# Editing an antibody Fv against a KTSC domain

The surface covered here is a stretch of β-sheet and its adjoining loops on a KTSC domain-containing protein from Bacteroidota. It mixes exposed hydrophobic side chains with charged ones, and the binder, an antibody Fv, reaches it mostly through the heavy chain. Every structure and binding effect described here is inferred by computation, not observed in an experiment.

Target sequence: MPSTVINKYYYKPELRILTIVYNSGSVYDYLDVPQEVFDEFRAAYSKGIFLNREIKPRFAYHKRS

Starting Fv: VH: QVQLVQSGAEVKKPGSSVKVSCKASGGSISSFYVSWVRQAPGQGLEWMGWILPSSGRTNYAQKFQGRVIITADESSNTAYMELNSLKSEDTAVYYCAKLELEIYDIKDLVILFYMDIWGQGTMVTVSS VL: DIVLTQTPLSLPVSLGDQASISCRSSQSLLYGSGNSYLHWYLQKPGQSPKLLIYKASNRESGVPDRFSGSGSGTDFTLKISRVEAEDLGVYFCSQHVFTKPGTFGAGTKLELK

Structure prediction before any mutation:
């Protein structure tokens, strides 16, 4: 979906938080994402597909306002 | 709106354990952190710990480390707090609460909690 | 641990009075771009605590505008412009910044004279 194109991402290992910034300006924080899952996400050919398949179904999130 | 309903009052002997349940409705327990707080009769509030049910990650106050076990069961939408080796000083009302969070900054994250929804409380009396 | 010191511990009032409750933190609660992360809860007799004010000055949904929070850094105040019977109970200030433990003030009992 066009509004779900990832602009930037950040990972804070000590907190296990993966932050996704979309082109739309939306910001999501995925909670308690293990380092190995982030490593797979970073290496993924399509980060959008990986996010939808492997992260969104498994991890709670916080949407920034 | 999320609601939290706790198990009923318990009377326990010193040295035993208690396990208090906290069932969520109106939302999935997997979507938020659950905190546990206790209040001894006539006293203030004391934070015990929290769990993120989606991952099982916990954080315990130092005072309770080694005696408290916080768990969750996503299929029953319920969190639990177990306190072991009970003493008379553990007589208190035990509350669960939904932690609402705010996260600031992108690079230097600051994670901030407050408790927006509380269970009704569970009285645990420890007496011989 | 961050210590929160509330004053007074008991606050006798008449209905219609203005009430003021202080909370002092042992460490600054100012985080990020100027936000202070101090919260206020009210526990009415026989009830669980309920959130009143979050982040020093933001009223939770459904909280009457006679409640106001102020302060920054280490010094915080909760004010009630005109006390009503439903406002009686114990007020707690609180903070919780991960990775540190959450803490509460000792509470201030708002009670009729």
């Amino acid at each position: 979906m066009p509004s779900t194109v990832i602009n930037k991402y950040y990972y804070k290992p000590e907190l296990r938080i993966l932050t996704i910034v979309y082109n739309s300006g939306s910001v999501y924080d995925y909670l308690d994402v293990p380092q190995e899952v982030f490593d797979e996400f970073r290496a993924a050919y399509s980060k959008g597909i990986f996010l939808n398949r492997e992260i969104k179904p498994r991890f709670a999130y916080h949407k920034r306002s | 709106q999320v609601q939290l309903v706790q198990s009923g009052a318990e009377v326990k002997k010193p040295g035993s354990s208690v396990k208090v349940s906290c069932k969520a409705s109106g939302g999935s327990i997997s979507s938020f952190y659950v905190s546990w707080v206790r209040q001894a009769p006539g006293q203030g509030l004391e934070w015990m710990g929290w769990i993120l049910p989606s991952s099982g990650r916990t954080n315990y106050a130092q005072k309770f480390q080694g005696r408290v076990i916080i768990t969750a069961d996503e299929s029953s939408n319920t969190a639990y707090m177990e306190l072991n080796s009970l003493k008379s000083e553990d007589t208190a009302v035990y509350y669960c609460a939904k932690l609402e969070l705010e996260i600031y900054d992108i690079k230097d994250l600051v994670i901030l909690f407050y408790m927006d929804i509380w269970g009704q409380g569970t009285m645990v009396t420890v007496s011989s | 641990d961050i210590v929160l010191t509330q004053t007074p511990l008991s606050l006798p009032v008449s209905l219609g009075d203005q009430a003021s409750i202080s909370c002092r933190s042992s460490q600054s609660l100012l985080y990020g771009s100027g936000n202070s992360y101090l919260h206020w809860y009210l526990q009415k007799p026989g009830q669980s605590p309920k959130l009143l004010i979050y982040k020093a000055s933001n009223r939770e949904s459904g909280v009457p505008d006679r409640f106001s929070g102020s302060g920054s850094g280490t010094d915080f105040t909760l004010k009630i412009s005109r006390v009503e019977a439903e406002d009686l109970g114990v007020y707690f200030c609180s903070q919780h910044v991960f990775t540190k433990p959450g803490t509460f003030g000792a509470g201030t009992k708002l009670e009729l004279k």

Numbering runs sequentially along each chain rather than following an antibody scheme. Binder residues are marked VH or VL.

In the starting model, CDR-H3 runs across target Y10, K12, L15, I17, D29, H62 and R64. CDR-H1 and CDR-H2 meet target L31, with CDR-H2 also reaching D32, and CDR-L3 touches target L15. Each step edits the running best, initially this design, and is compared with it.

## Step 1: VH L101Q

VH L101, in CDR-H3, rests against target H62. With glutamine there, predicted affinity decreases sharply, and the edit is dropped.

The model no longer places the Fv reliably, so there are no new contacts to read. Glutamine is close to leucine in size but ends in a polar amide, which probably pays a desolvation cost in a spot suited to a hydrocarbon.

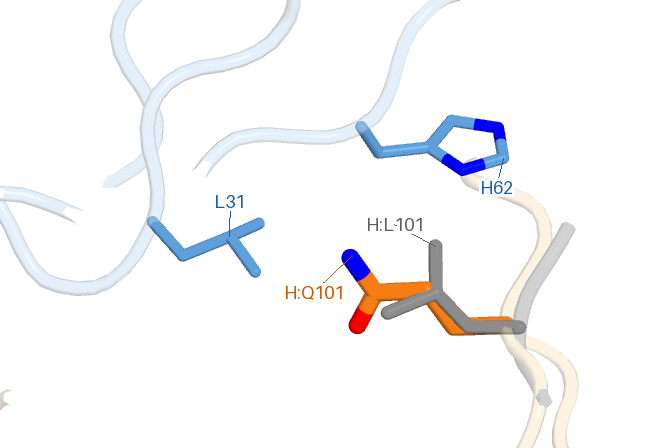
VH L101Q, overlaid on the earlier pose near target L31 and H62, with the old side chain gray, the new one orange and target residues blue. Each close-up shows one of several predicted models, with close polar atoms joined by dashes; the text goes by what most predictions agree on, which may be fewer bonds.

## Step 2: VH L101I

The same leucine beside target H62 now becomes its β-branched isomer. Predicted affinity is essentially unchanged, so the starting design stays.

VH I101 contacts both target L31 and H62, while VH I106 loses target Y10. Set against step 1, this suggests that nonpolar character matters more here than the exact branching.

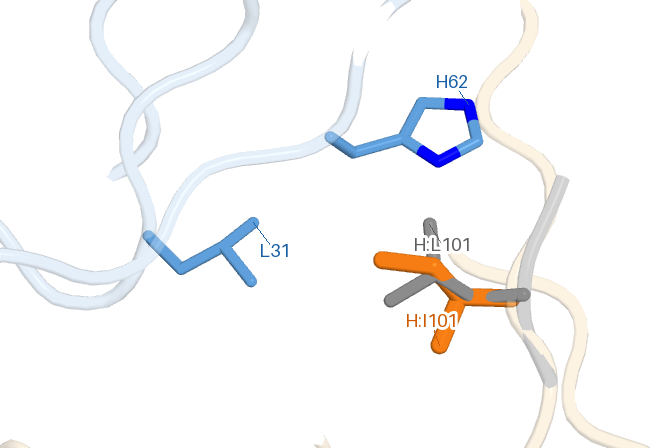
VH L101I with target L31 and H62.

## Step 3: VH L52E + VH I106L

VH L52 in CDR-H2 lies against target L31, and VH I106 in CDR-H3 against target Y10. The pair brings a large decrease in predicted affinity and is not kept.

No dependable pose emerges. Glutamate is the likelier problem, since it puts a negative charge against a leucine and near target D32. Neither edit is tested alone, though, so the change of shape at VH 106 may contribute.

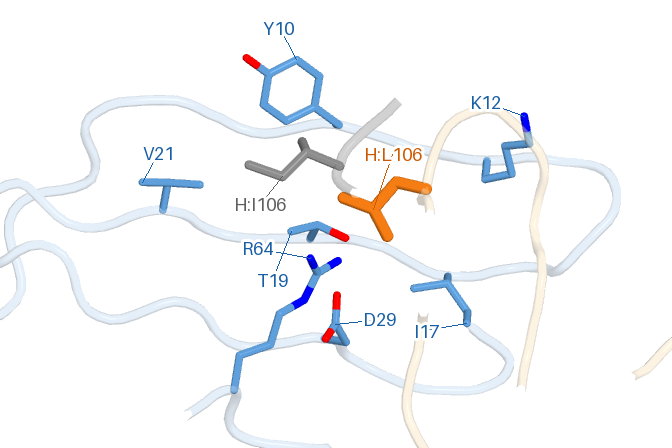
VH I106L, overlaid on the earlier pose, with target residues including Y10, K12, I17 and R64.

## Step 4: VH I111F

VH I111, in CDR-H3, sits on the hydrophobic pair formed by target L15 and I17. Phenylalanine decreases predicted affinity steeply, and isoleucine stays.

The complex cannot be modelled with confidence. Both side chains are nonpolar, so the likely issue is shape: a rigid ring may not fit where a compact aliphatic group does.

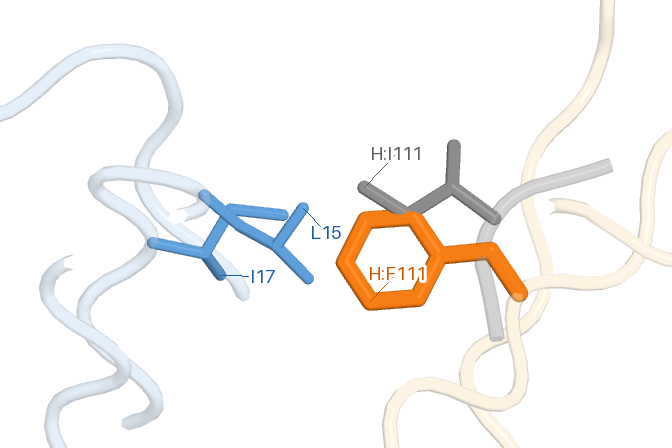
VH I111F with target L15 and I17.

## Step 5: VL F98T

VL F98, in CDR-L3, provides the light chain's contact with target L15. Predicted affinity decreases greatly with threonine, so this edit is also discarded.

The binding mode becomes uncertain. A small, partly polar side chain presumably covers target L15 less well than a phenyl ring, and it may give the neighbouring loops less support.

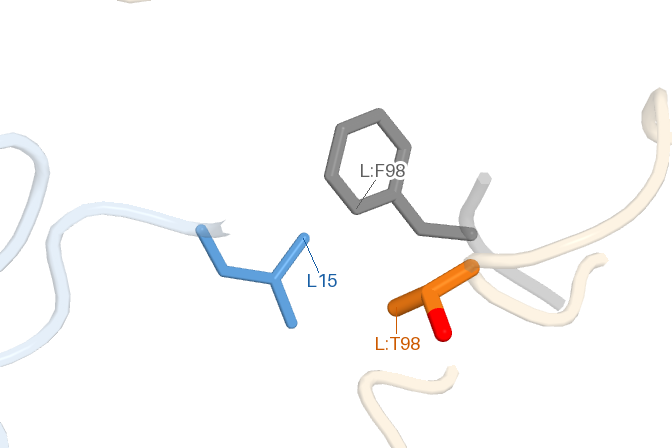
VL F98T with target L15.

## Step 6: VH R57L

VH R57, in CDR-H2, lies along target D32, forms a salt bridge with it and hydrogen-bonds to the backbone of target L15. The result is a large decrease in predicted affinity, and arginine is retained.

The model finds no convincing placement for the variant. Leucine can offer neither the charge nor the hydrogen bond, which is a plausible cause.

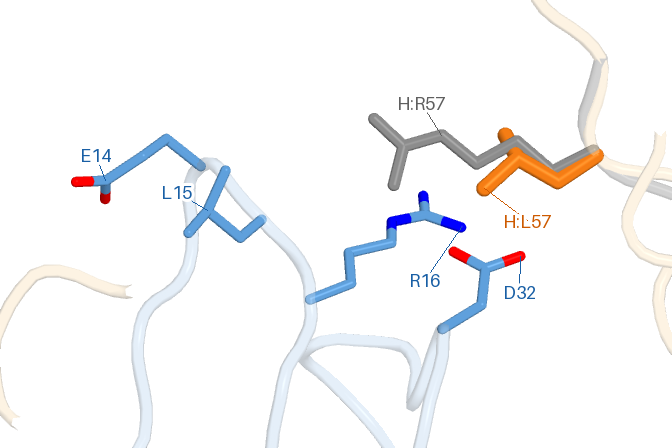
VH R57L, overlaid on the earlier pose, with target E14, L15, R16 and D32.

## Step 7: VH K107E + VL T99L

VH K107, in CDR-H3, hydrogen-bonds to target K12 through its backbone, while VL T99, in CDR-L3, only grazes target L15. Predicted affinity increases substantially, and the variant becomes the running best, carrying both edits forward.

VH E107 keeps the backbone hydrogen bond and now leans on target Y10. VL L99 makes only glancing contact with target E14 and L15. Replacing a positive charge with a negative one near target K12 may be favorable, although no salt bridge from VH E107 appears. The credit cannot be divided between the two edits.

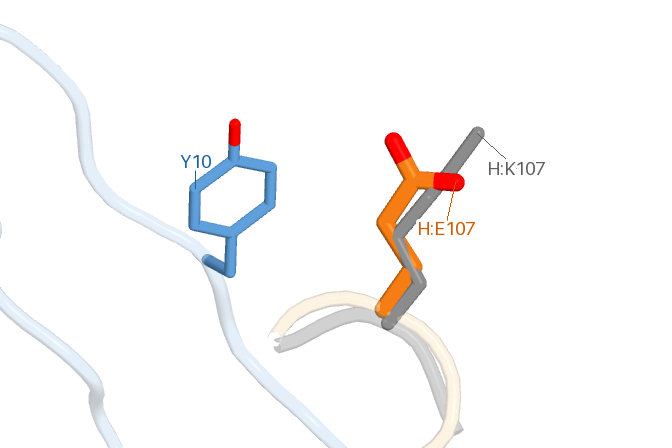
VH K107E with target Y10.

## Step 8: VH D108W

VH D108, in CDR-H3, forms a salt bridge with target K12 in the starting design but only brushes it in the running best. Tryptophan causes a steep decrease in predicted affinity and is rejected.

VH W108 finds no consistent partner, and the backbone hydrogen bond from VH E107 to target K12 disappears. Even a loosely engaged aspartate may help by complementing the lysine's charge, and the bulky indole may also disturb the loop.

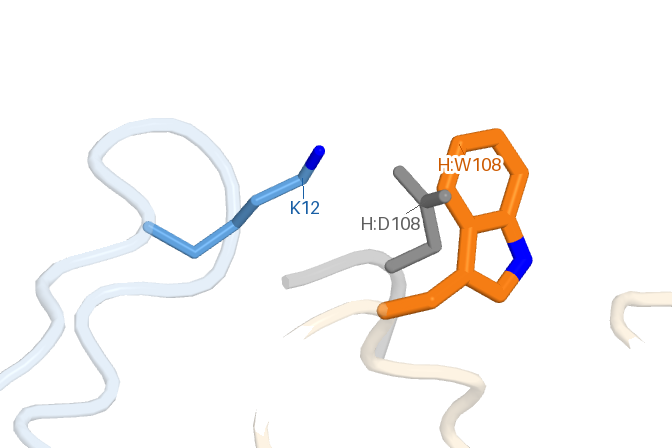
VH D108W with target K12.

## Step 9: VH S55F + VH D108K

VH S55, in CDR-H2, sits against target D32 and hydrogen-bonds to it, and VH D108 lightly touches target K12. Together the edits decrease predicted affinity heavily, and neither is kept.

There is no trustworthy pose to inspect, and either edit could be responsible. Phenylalanine replaces a small hydrogen-bond donor with a large ring beside a carboxylate, while lysine brings a like charge toward target K12.

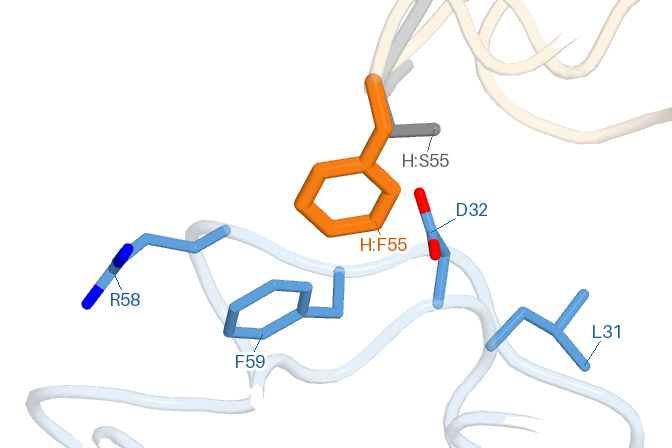
VH S55F, overlaid on the earlier pose, with target L31, D32, R58 and F59.

## Step 10: VH L101Q

This edit returns on the newer background, where VH L101 contacts both target L31 and H62. Once again predicted affinity decreases sharply, and leucine stays.

As before, the model cannot settle on a pose. The same result on two backgrounds strengthens the inference that this site needs a nonpolar side chain.

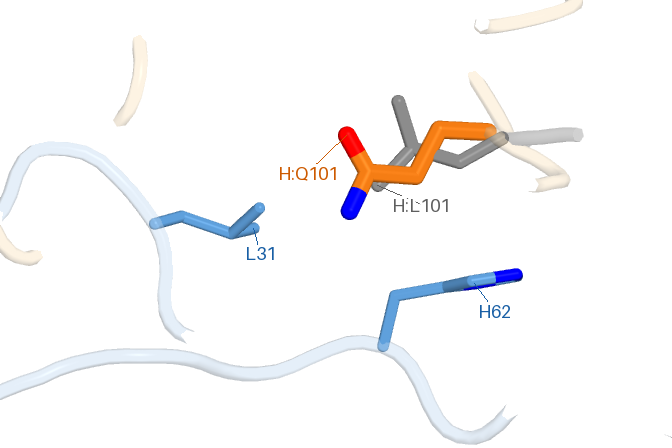
VH L101Q, overlaid on the earlier pose, with target L31 and H62.

## Step 11: VH L109P

VH L109, in CDR-H3, contacts target K12, L15 and I17. With proline, predicted affinity increases, making this the new running best.

VH P109 itself touches only target K12, and VH E107 loses its backbone hydrogen bond to that lysine. However, VH D108 regains its salt bridge with target K12, and VH I106 reaches target V27. Proline restricts the backbone, so it may hold the loop in a shape that serves its neighbours well enough to outweigh the lost contacts.

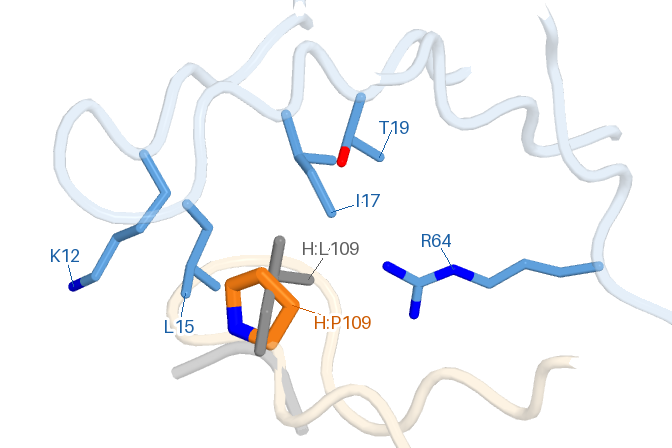
VH L109P with target K12, L15, I17, T19 and R64.

## Step 12: VH R57S + VL F98E

VH R57 still forms its salt bridge with target D32, though it also sits near the like-charged target R16. VL F98 rests on target L15. Predicted affinity decreases, and the running best is unchanged.

VH S57 hardly reaches target D32. VL E98 keeps contact with target L15 and forms a salt bridge with target K12. Elsewhere, VH P109 gains a backbone hydrogen bond to target K12 and VH I111 gains contact with target L15, while VH I106 loses target V27. The new interactions apparently do not repay the loss of the arginine and the ring, whose separate costs are unknown.

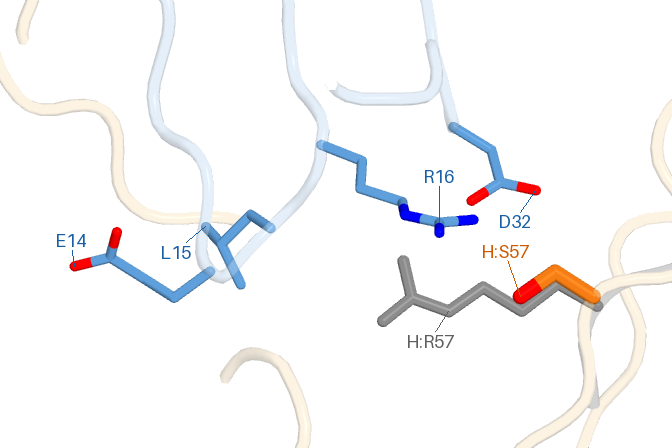
VH R57S with target E14, L15, R16 and D32.

## Step 13: VL Y37S

VL Y37, in CDR-L1, has no lasting contact with the target. Changing it to serine increases predicted affinity, and the edit joins the running best.

VL S37 does not engage the target either, but VH I103 picks up target I17. Removing the ring might give CDR-H3 room to settle, though the contacts alone do not explain the gain.

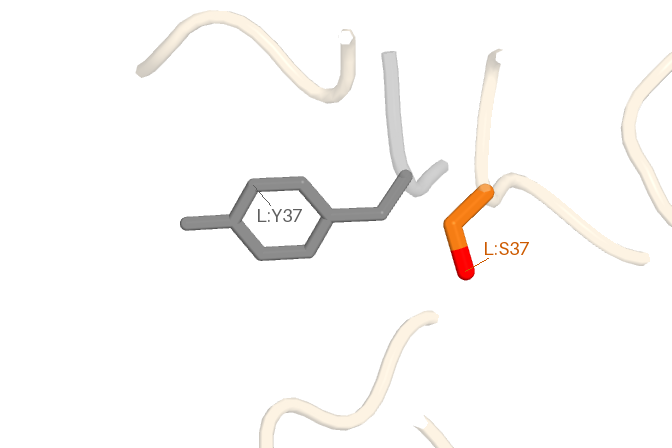
VL Y37S, with no target residue near enough to be drawn.

## Step 14: VH L101W + VL F98T

VH L101 lies against target L31 and H62, and VL F98 against target L15. A large decrease in predicted affinity follows, and both edits are left behind.

The new side chains keep those same partners. VH R57 and VH P109 gain backbone-mediated hydrogen bonds to target E14 and K12 respectively, and VL L99 presses on target E14. Meanwhile VH L52 loses target L31, and VH I103 loses target I17. Tryptophan may crowd the site, but VL F98T was already costly alone in step 5, so the blame cannot be pinned on VH W101.

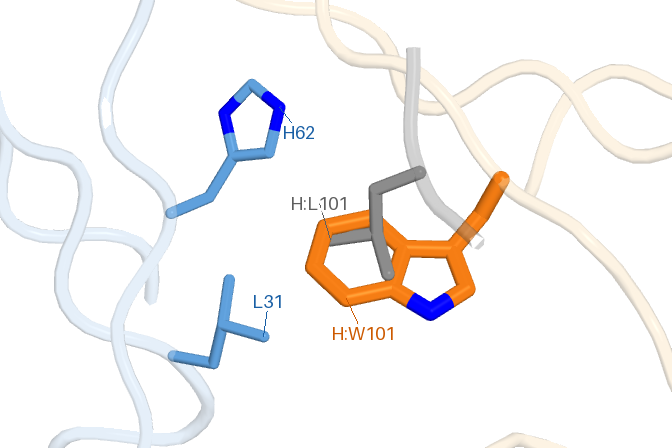
VH L101W with target L31 and H62.

## Step 15: VH I106G

VH I106 now spans target Y10 and V27. Glycine decreases predicted affinity and is not adopted.

VH G106 has no stable contact, and the effect spreads along the loop. VH I103 loses target I17 and R64, and VH D105 trades its backbone hydrogen bond to target R64 for a salt bridge. Glycine probably costs both hydrophobic burial and loop rigidity.

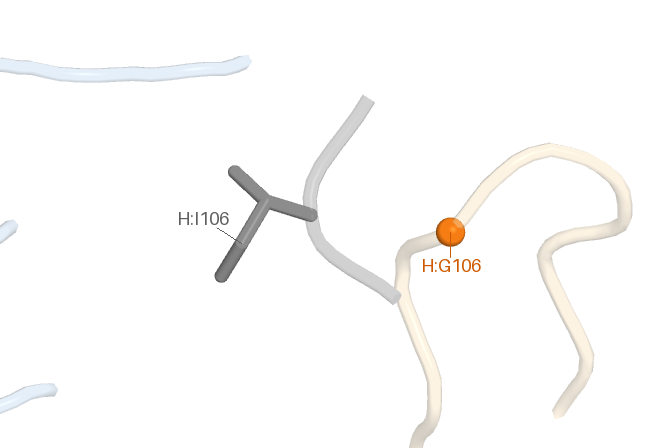
VH I106G, with the old binder overlaid on the new pose and no target residue near enough to be drawn.

## Step 16: VH I111E + VH M115R

Both positions are in CDR-H3: VH I111 covers target L15 and I17, while VH M115 makes no regular target contact. Predicted affinity decreases by a wide margin, so the running best stands.

Neither new side chain engages the target. VH I103 loses target H62, and VH D105 loses its hydrogen bond to target R64. New contacts, including VH Y33 with target L31 and a backbone hydrogen bond from VH L101 to target H62, do not compensate. Glutamate is a poor match for a hydrophobic patch, but arginine could also disrupt the base of the loop.

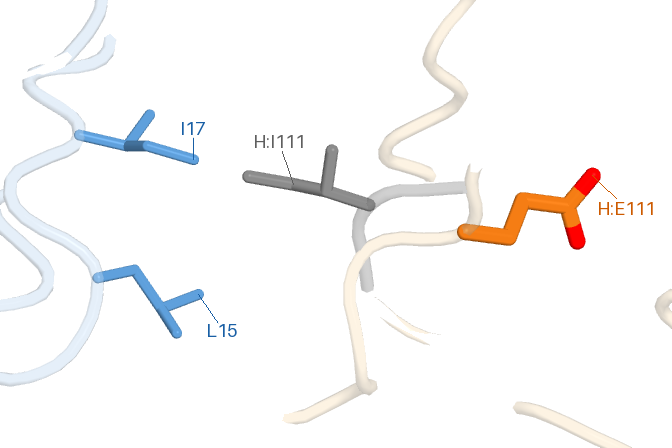
VH I111E with target L15 and I17.

## The overall best design

The best design comes from step 13 and carries VH K107E + VH L109P + VL Y37S + VL T99L. Its predicted affinity is far higher than the starting design's, and its interface is modelled with confidence.

Final Fv: VH: QVQLVQSGAEVKKPGSSVKVSCKASGGSISSFYVSWVRQAPGQGLEWMGWILPSSGRTNYAQKFQGRVIITADESSNTAYMELNSLKSEDTAVYYCAKLELEIYDIEDPVILFYMDIWGQGTMVTVSS VL: DIVLTQTPLSLPVSLGDQASISCRSSQSLLYGSGNSSLHWYLQKPGQSPKLLIYKASNRESGVPDRFSGSGSGTDFTLKISRVEAEDLGVYFCSQHVFLKPGTFGAGTKLELK

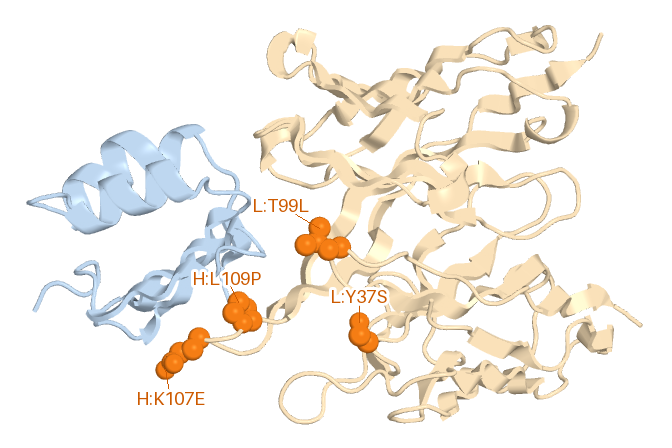
The whole final complex, with the target pale blue, the binder pale orange and side chains that differ from the start as orange spheres.

## What this target wants from a binder

The predictions favor well-fitted hydrophobic side chains on the target's exposed nonpolar surface. That means leucine or isoleucine at VH 101 for target L31 and H62, isoleucine at VH 111 for target L15 and I17, isoleucine at VH 106 for target Y10 and V27, and phenylalanine at VL 98 for target L15. VH L52 and VH I103 add further packing, though neither is edited alone.

Around that core, the predictions favor complementary polar groups: VH R57 and VH S55 at target D32, and VH D108 at target K12, with VH E107 alongside against target Y10. The backbone of VH D105 holds target R64. Proline at VH 109 and serine at VL 37 also raise predicted affinity, probably by influencing how CDR-H3 sits.

The changes to avoid are polar or charged replacements at the hydrophobic contacts, aromatic rings at VH 108 or VH 111, glycine at VH 106, and loss of the charges facing target D32 and K12. A new salt bridge is not enough by itself, since steps 12 and 15 each gain one while predicted affinity decreases.